The target is a TfoX N-terminal domain-containing protein from Hyphomicrobiales, possibly a single domain of it. The site is a mostly helical surface with adjoining loops.

Target sequence: MLSQGELDDLFCAFGPVRTRPMFGGGGLYADGLMFAIDVDDCIFLKADSSLAEELERRGCRRFAYLARGREVKLNFWSVPEDALDAPEEMARLAHAALAYARSVAEQKARSGKARSSRPHKPPR

The binder is a nanobody (VHH) that starts as: EVQLVESGGGLVQAGGSLRLSCVASGIIIGNNAMAWYRQPPGNERDWVATIIKEVTMYADSVKGRFTVSRDNAKNTLYLQMNSLEPEDTATYYCWDGKNRIWGQGTLVTVSS

The predicted pose of the binder on its target:
């Protein structure tokens, strides 16, 4: 995992970043939301379809790991190399990731409220 | 002795405007990444706007209503807030990304 000082340098134009340990790496948080992960000193941004298409076009990789012998892909994409030395670009990408993380959290809250207003037959 | 000091907060009616200032001392803000954050009562501090060099970025909730700018001759960061809504009520903080320092905050209260 990157040190706090290294993360502070990389995200200096984006804002303060907090870390929480995760199995195999760390979660990166801003505004209380996980917008990225750090695995083996590689940063992957939480990406909706639009950001994922941009990052794919720039040669970035989707995060994947093996579970039970199967590849599991998450909606996290590596940061392009040129952003590592470009604070404006890193901030733009990180804010896009944070905006997506916020929209997902808001969607979950709205769906939870709708479901709690009507009883459902629980799954077993 | 590095400080960021916010001012310009106060009570304003919904639909009104305020301009916040953040004066830096002990550093020269220059082209540093500078930002405004806000902390609504009982909530966490949220990002509002960033300026680095000439590039500005805004949270979706404030786009089109708020403008961040700076005046390097006065070593000052500004936040122009227009069309204020009660949801904009918060303590507003200035942040310098290079030096990792916060201002003390200035309270903005928007009444309906």
């Amino acid at each position: 995992m990157l040190s706090q000082g290294e993360l502070d340098d990389l995200f200096c134009a984006f804002g303060p970043v907090r870390t929480r340990p995760m199995f195999g790496g760390g979660g990166l948080y801003a505004d209380g939301l996980m917008f990225a992960i750090d695995v083996d000193d590689c940063i992957f941004l939480k990406a909706d379809s639009s950001l994922a298409e941009e990052l794919e076009r720039r040669g970035c990789r989707r995060f994947a790991y093996l579970a039970r012998g199967r590849e599991v892909k998450l909606n996290f994409w590596s940061v392009p190399e040129d952003a590592l030395d470009a604070p404006e670009e890193m901030a733009r990408l990180a804010h896009a990731a944070l905006a997506y993380a916020r929209s997902v959290a808001e969607q979950k809250a709205r769906s939870g409220k709708a479901r709690s207003s009507r009883p459902h037959k629980p799954p077993r | 002795e590095v400080q960021l000091v916010e001012s310009g907060g106060g009570l304003v009616q919904a639909g009104g405007s305020l301009r916040l200032s953040c004066v830096a001392s002990g550093i020269i803000i220059g082209n540093n990444a500078m930002a405004w954050y806000r902390q609504p009562p009982g909530n966490e501090r949220d990002w509002v706007a960033t300026i680095i060099k000439e590039v500005t970025m805004y949270a979706d909730s404030v786009k089109g209503r708020f403008t961040v700018s700076r005046d390097n001759a006065k070593n000052t960061l500004y936040l122009q807030m227009n069309s204020l809504e009660p949801e904009d009520t918060a303590t507003y903080y200035c942040w310098d990304g290079k030096n990792r320092i916060w201002g003390q905050g200035t309270l903005v209260t928007v009444s309906s």

Numbering is sequential along each chain. All structures and binding outcomes here are computed, and none is measured. Each mutant is built on the best design so far, the incumbent.

The first edit is W95→Y in the binder's CDR3 loop, where tryptophan rests against target G15 and P16. The mutant ranks better and becomes the incumbent. Tyrosine keeps the P16 contact, suggesting that a smaller aromatic ring is enough to cover the proline.

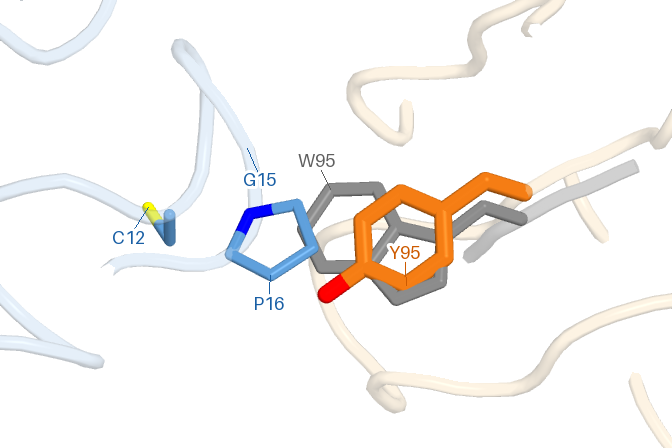
W95→Y beside target C12, G15 and P16, with the old side chain gray, the new one orange and target residues blue. Dashes in these pictures mark polar contacts in a single prediction; some don't hold up in repeat predictions, and the text doesn't count them.

In CDR2, M57→L replaces a methionine that touches target A91. Predicted affinity falls, so methionine stays. Leucine also reaches A91, and the contacts do not explain the loss.

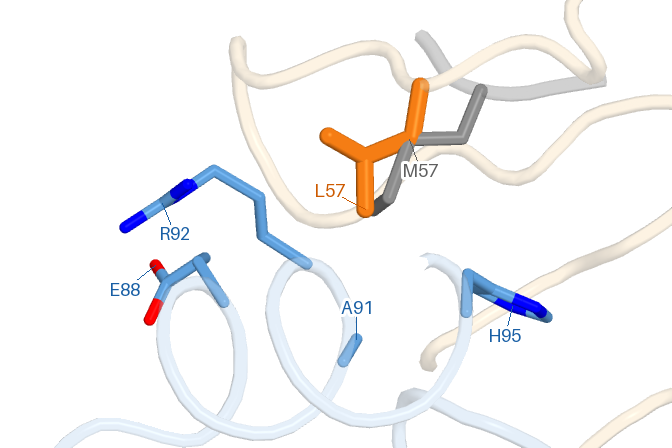
M57→L beside target E88, A91, R92 and H95.

Y95→M exchanges the ring on target P16 for a flexible chain. This mutant ranks far worse and cannot be placed reliably on the target. Hydrophobicity alone is apparently not enough here.

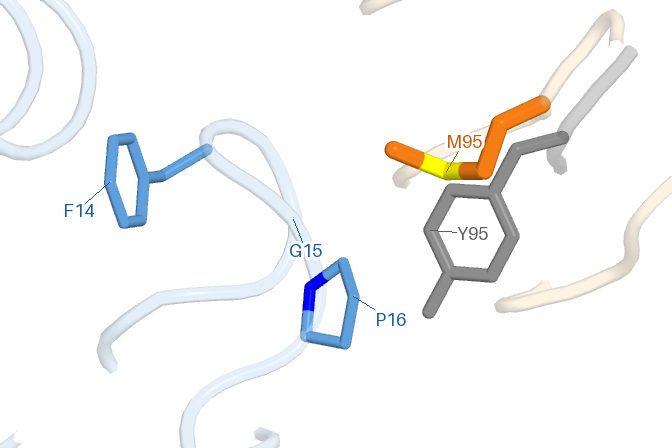
Y95→M near target F14, G15 and P16.

R100→G removes a CDR3 arginine that, in the incumbent, lies against target D8 and forms a salt bridge with it. Predicted affinity falls steeply, and no dependable binding mode emerges. Glycine offers neither charge nor packing surface, and may also loosen the loop.

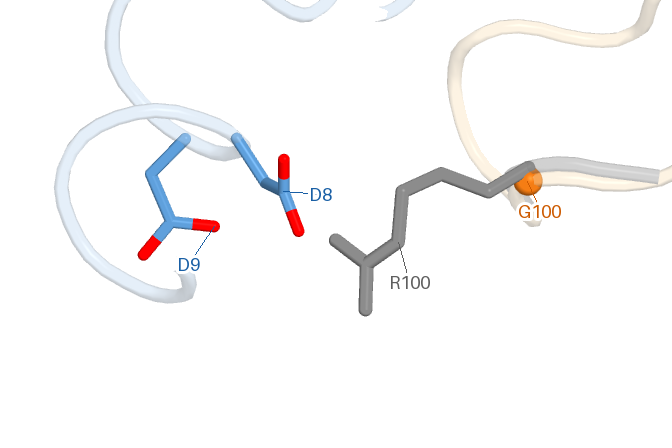
R100→G laid onto the incumbent's pose, with target D8 and D9.

Y95→P puts proline in place of the tyrosine covering target P16. The result is far inferior by the score, with an uncertain placement. Proline lacks an aromatic face and a backbone NH, so both packing and local structure may suffer.

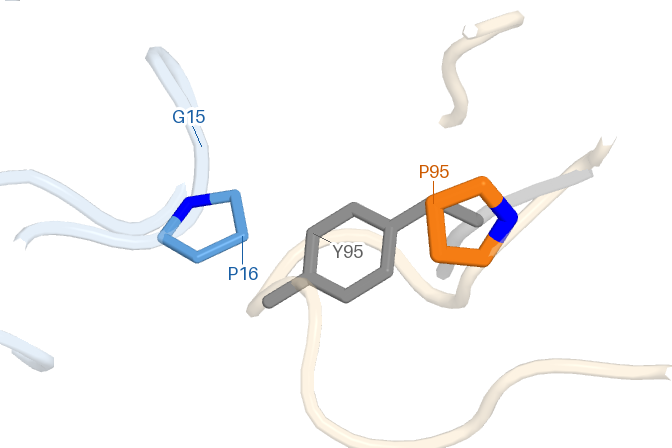
Y95→P laid onto the incumbent's pose, with target G15 and P16.

M57→Y brings a large ring to where methionine meets target A91. The mutant is predicted to bind far worse and has no convincing docked arrangement. Tyrosine may be too bulky to lie against this helix.

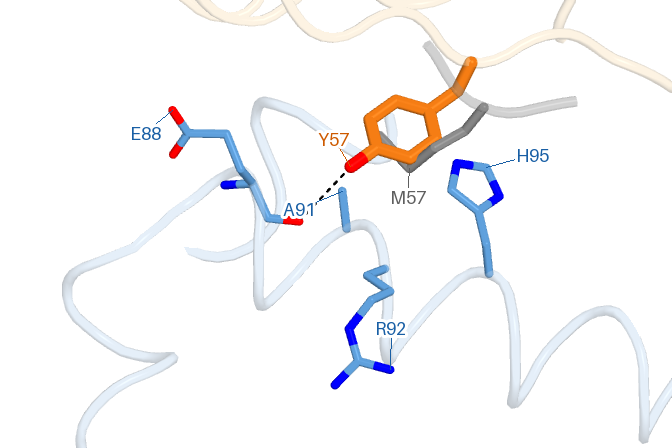
M57→Y facing target E88, A91, R92 and H95.

With Y95→N, a short amide replaces the ring on target P16. It ranks far worse, and the complex is poorly defined. Asparagine can form hydrogen bonds but probably offers too little surface for packing.

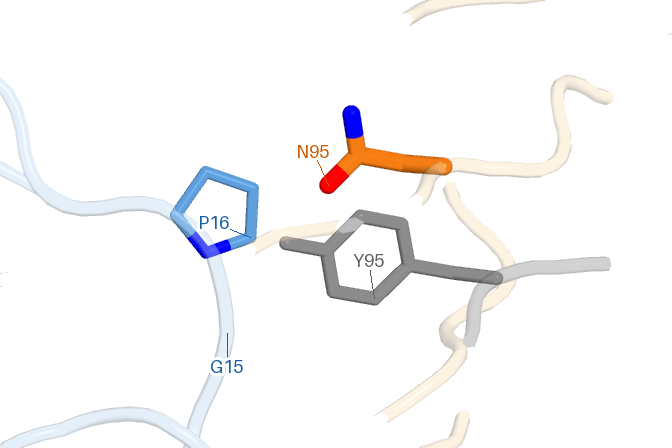
Y95→N next to target G15 and P16.

A33→G + Y95→W removes a CDR1 methyl group that touches target A13 and restores tryptophan where tyrosine meets target P16. Predicted affinity falls sharply, leaving no trustworthy pose. Tryptophan has already ranked below tyrosine and may contribute, but each edit's share is unclear.

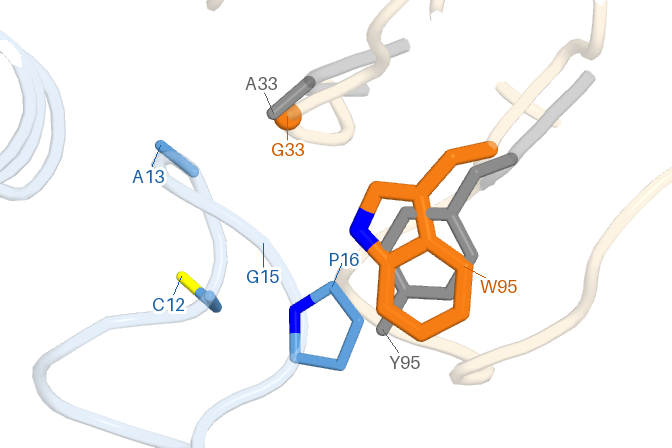
A33→G + Y95→W with target C12, A13, G15 and P16.

A33→G + I52→V removes the same methyl from beside target A13 and shortens a CDR2 isoleucine that contacts target A13 and E88. The pair ranks better, and both edits pass into the incumbent. Binder G33 only grazes A13, V52 retains isoleucine's partners, and M57 now also reaches target R92. Smaller side chains may let the binder settle closer, though neither edit can be credited alone.

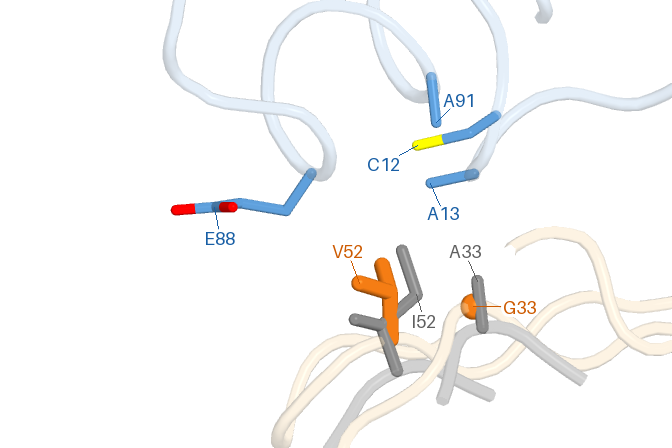
A33→G + I52→V with target C12, A13, E88 and A91.

M57→Y is tried on this background, where methionine lies against target A91 and R92. The mutant is far inferior by the score and finds no reliable placement. The same result on two backgrounds suggests that the ring itself fits poorly.

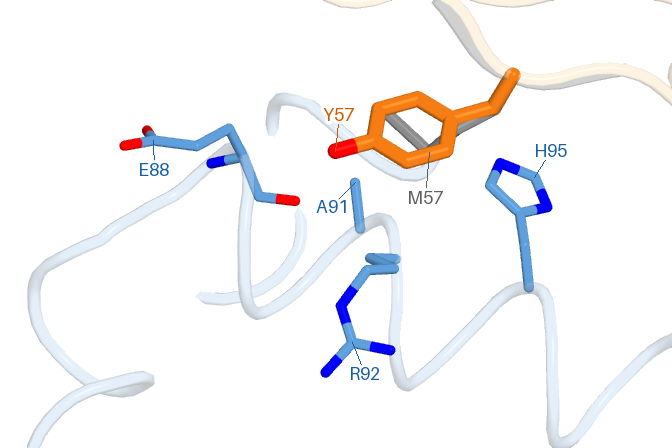
M57→Y laid onto the incumbent's pose, with target E88, A91, R92 and H95.

R100→H changes the arginine paired with target D8 to a shorter, mostly neutral residue. It is predicted to bind worse. Histidine still touches D8 but forms no salt bridge, which points to a role for the positive charge beyond simple contact.

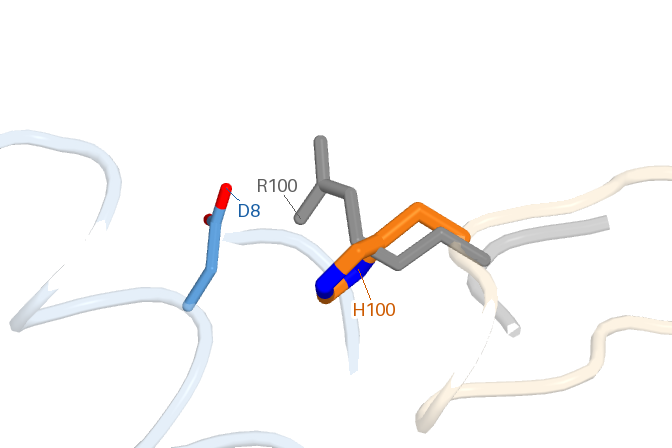
R100→H beside target D8.

V52→A + G97→W trims the valine on target A13 and E88 and enlarges a CDR3 glycine that just brushes target C12. The mutant ranks far worse, with no credible pose. Lost packing, crowding by tryptophan or both could be responsible.

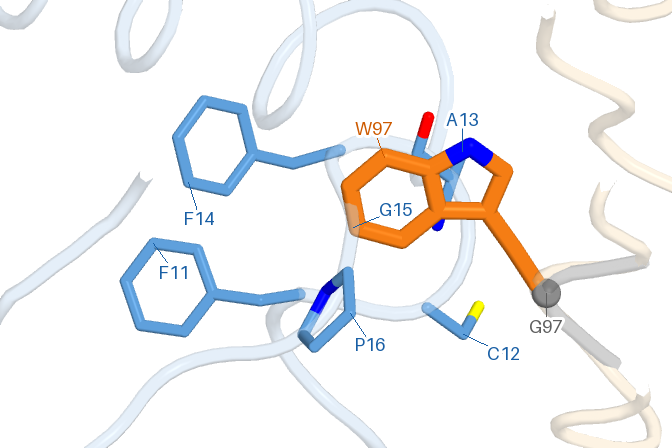
G97→W laid onto the incumbent's pose, with target F11 through P16.

Y95→H substitutes a smaller, more polar ring for the tyrosine, which now covers target G15 and P16. Predicted affinity falls a long way, and the binder's position becomes uncertain. An aromatic ring as such does not seem sufficient.

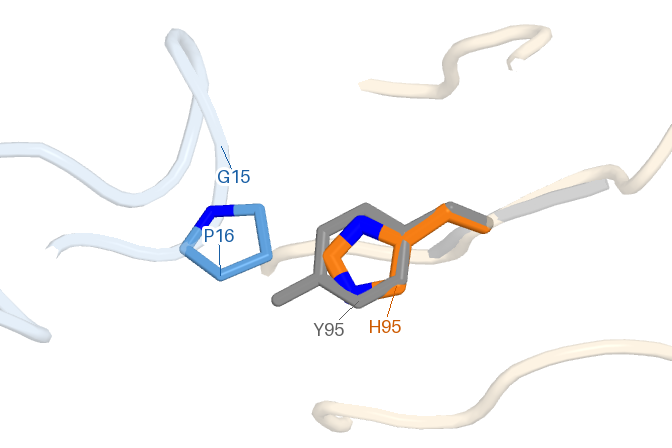
Y95→H laid onto the incumbent's pose, with target G15 and P16.

G97→Y alters only the glycine lightly touching target C12. The mutant is predicted to bind far worse and lacks a well-defined complex. There may be no room for a ring, or the loop may need glycine's backbone freedom.

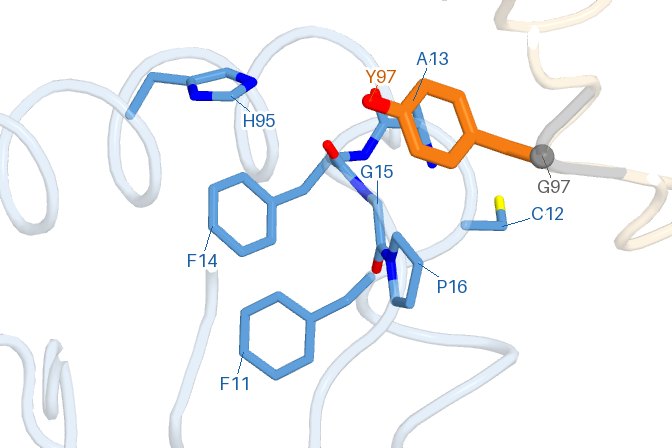
G97→Y laid onto the incumbent's pose, with target F11 through P16 and H95.

T50→Y enlarges a CDR2 threonine that skims target A13, F14 and H95. It ranks far worse, and no dependable placement is found. A light contact need not mean spare room, and tyrosine may force the surfaces apart.

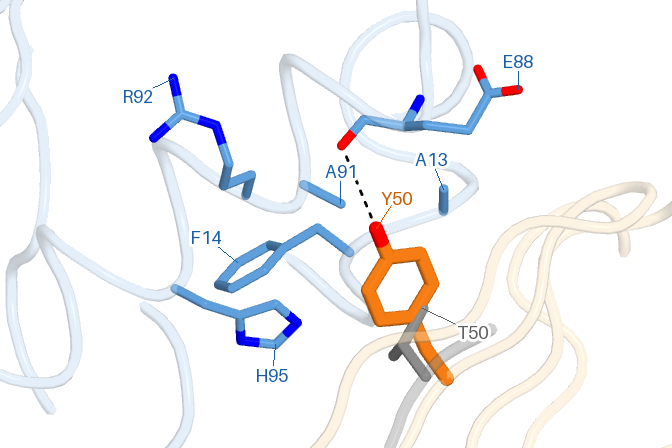
T50→Y among target A13, F14, E88, A91, R92 and H95.

Y95→F removes only the hydroxyl from the ring on target G15 and P16. The mutant is far inferior by the score. Phenylalanine keeps the same partners, so the hydroxyl appears to matter for a reason the contacts do not reveal.

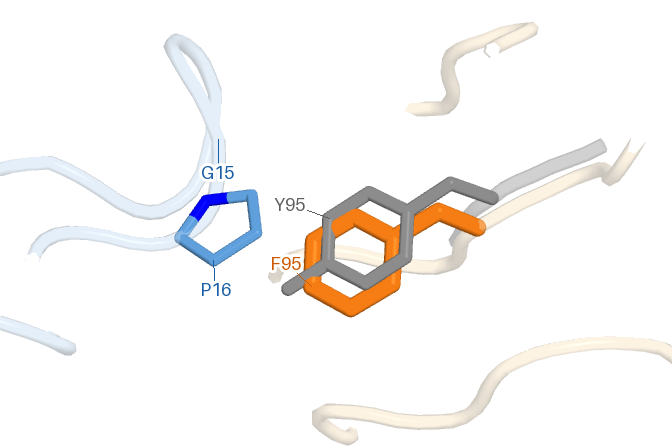
Y95→F against target G15 and P16.

V52→Y places a ring where valine meets target A13 and E88. Predicted affinity falls heavily. Tyrosine holds those contacts and adds target P87, but binder K53 loses its salt bridge to target E88. The extra bulk plausibly disturbs a neighboring interaction worth more than the added packing.

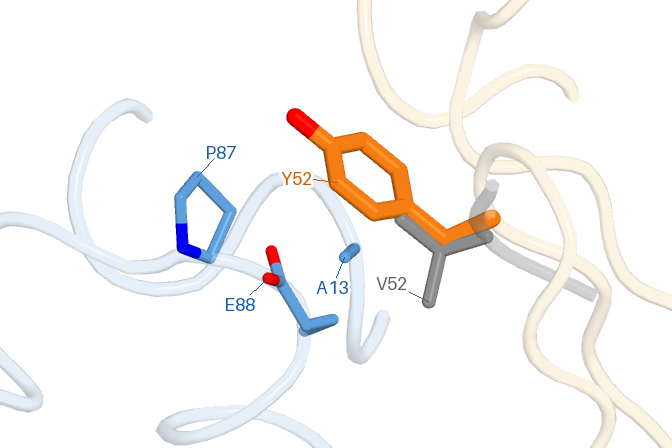
V52→Y beside target A13, P87 and E88.

V52→A + Y95→K shortens the valine on target A13 and E88 and swaps the ring on target G15 and P16 for a charged chain. The pair ranks far worse and cannot be positioned with confidence. Lysine seems ill suited to this uncharged patch, although its effect cannot be separated from alanine's.

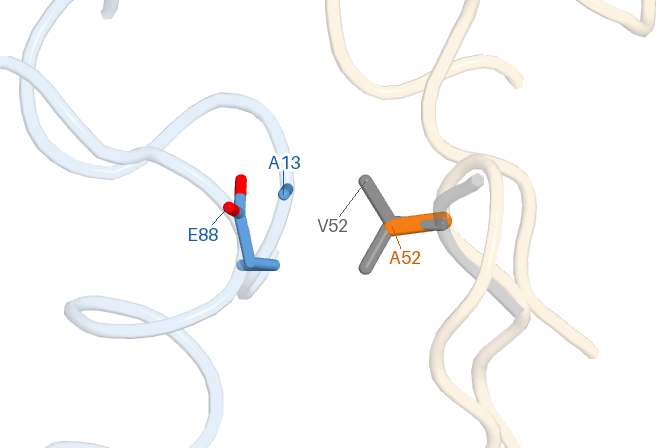
V52→A laid onto the incumbent's pose, with target A13 and E88.

M57→L replaces the methionine lying on target A91 and R92. Predicted affinity rises, and the mutant becomes the incumbent. Leucine keeps these contacts, while binder framework residue Y37 gains a hydrogen bond to the backbone of target F14. The same edit ranks worse without A33→G + I52→V, so that pair may reseat the binder in a way that suits leucine.

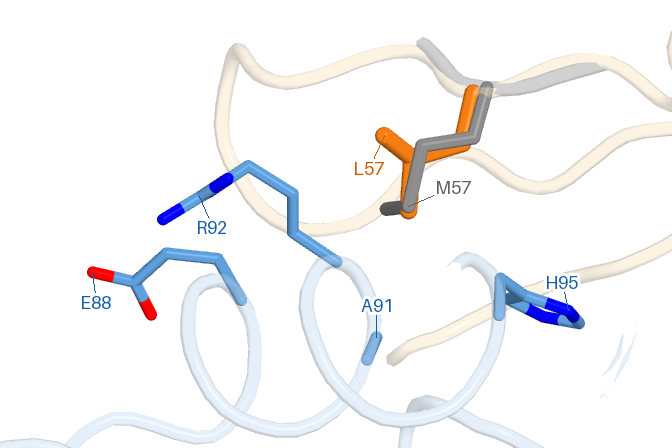
M57→L alongside target E88, A91, R92 and H95.

This incumbent, carrying A33→G + I52→V + M57→L + W95→Y, is the best design overall. It ranks far better than the start, and its predicted interface is moderately confident.

Final sequence: EVQLVESGGGLVQAGGSLRLSCVASGIIIGNNGMAWYRQPPGNERDWVATIVKEVTLYADSVKGRFTVSRDNAKNTLYLQMNSLEPEDTATYYCYDGKNRIWGQGTLVTVSS

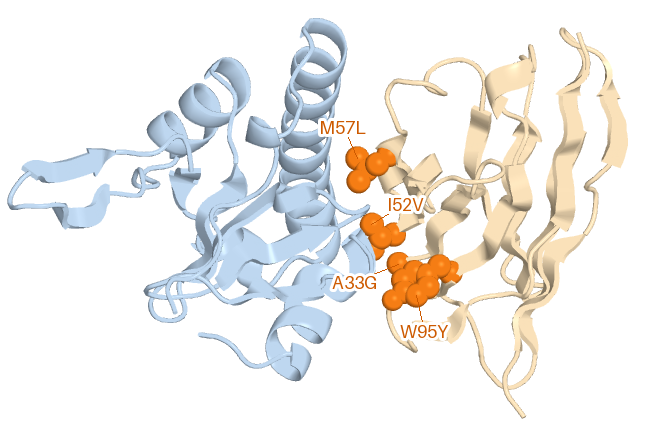
The whole final complex, with the target pale blue, the binder pale orange and side chains that differ from the start as orange spheres.

The predictions favor tyrosine at binder position 95, over target G15 and P16, ahead of every alternative tried. They also favor positive partners for the target's acidic residues, with binder R100 on D8 and binder K53 on E88. Against target A13, E88, A91 and R92, they prefer the compact binder combination of G33, V52 and L57, with leucine helping only once the other two are present.

Unedited binder residues complete the modelled interface. Y37 bonds to the backbone of target F14, W47 engages target D31 and H95, V55 touches target E88, and W102 rests on target P16. Binder D46 pairs with target R102, though it also sits near the like-charged target D31.

The predictions argue against large rings at binder positions 50, 52, 57 and 97, against removing the charge at 100, and against even a conservative replacement of tyrosine at 95.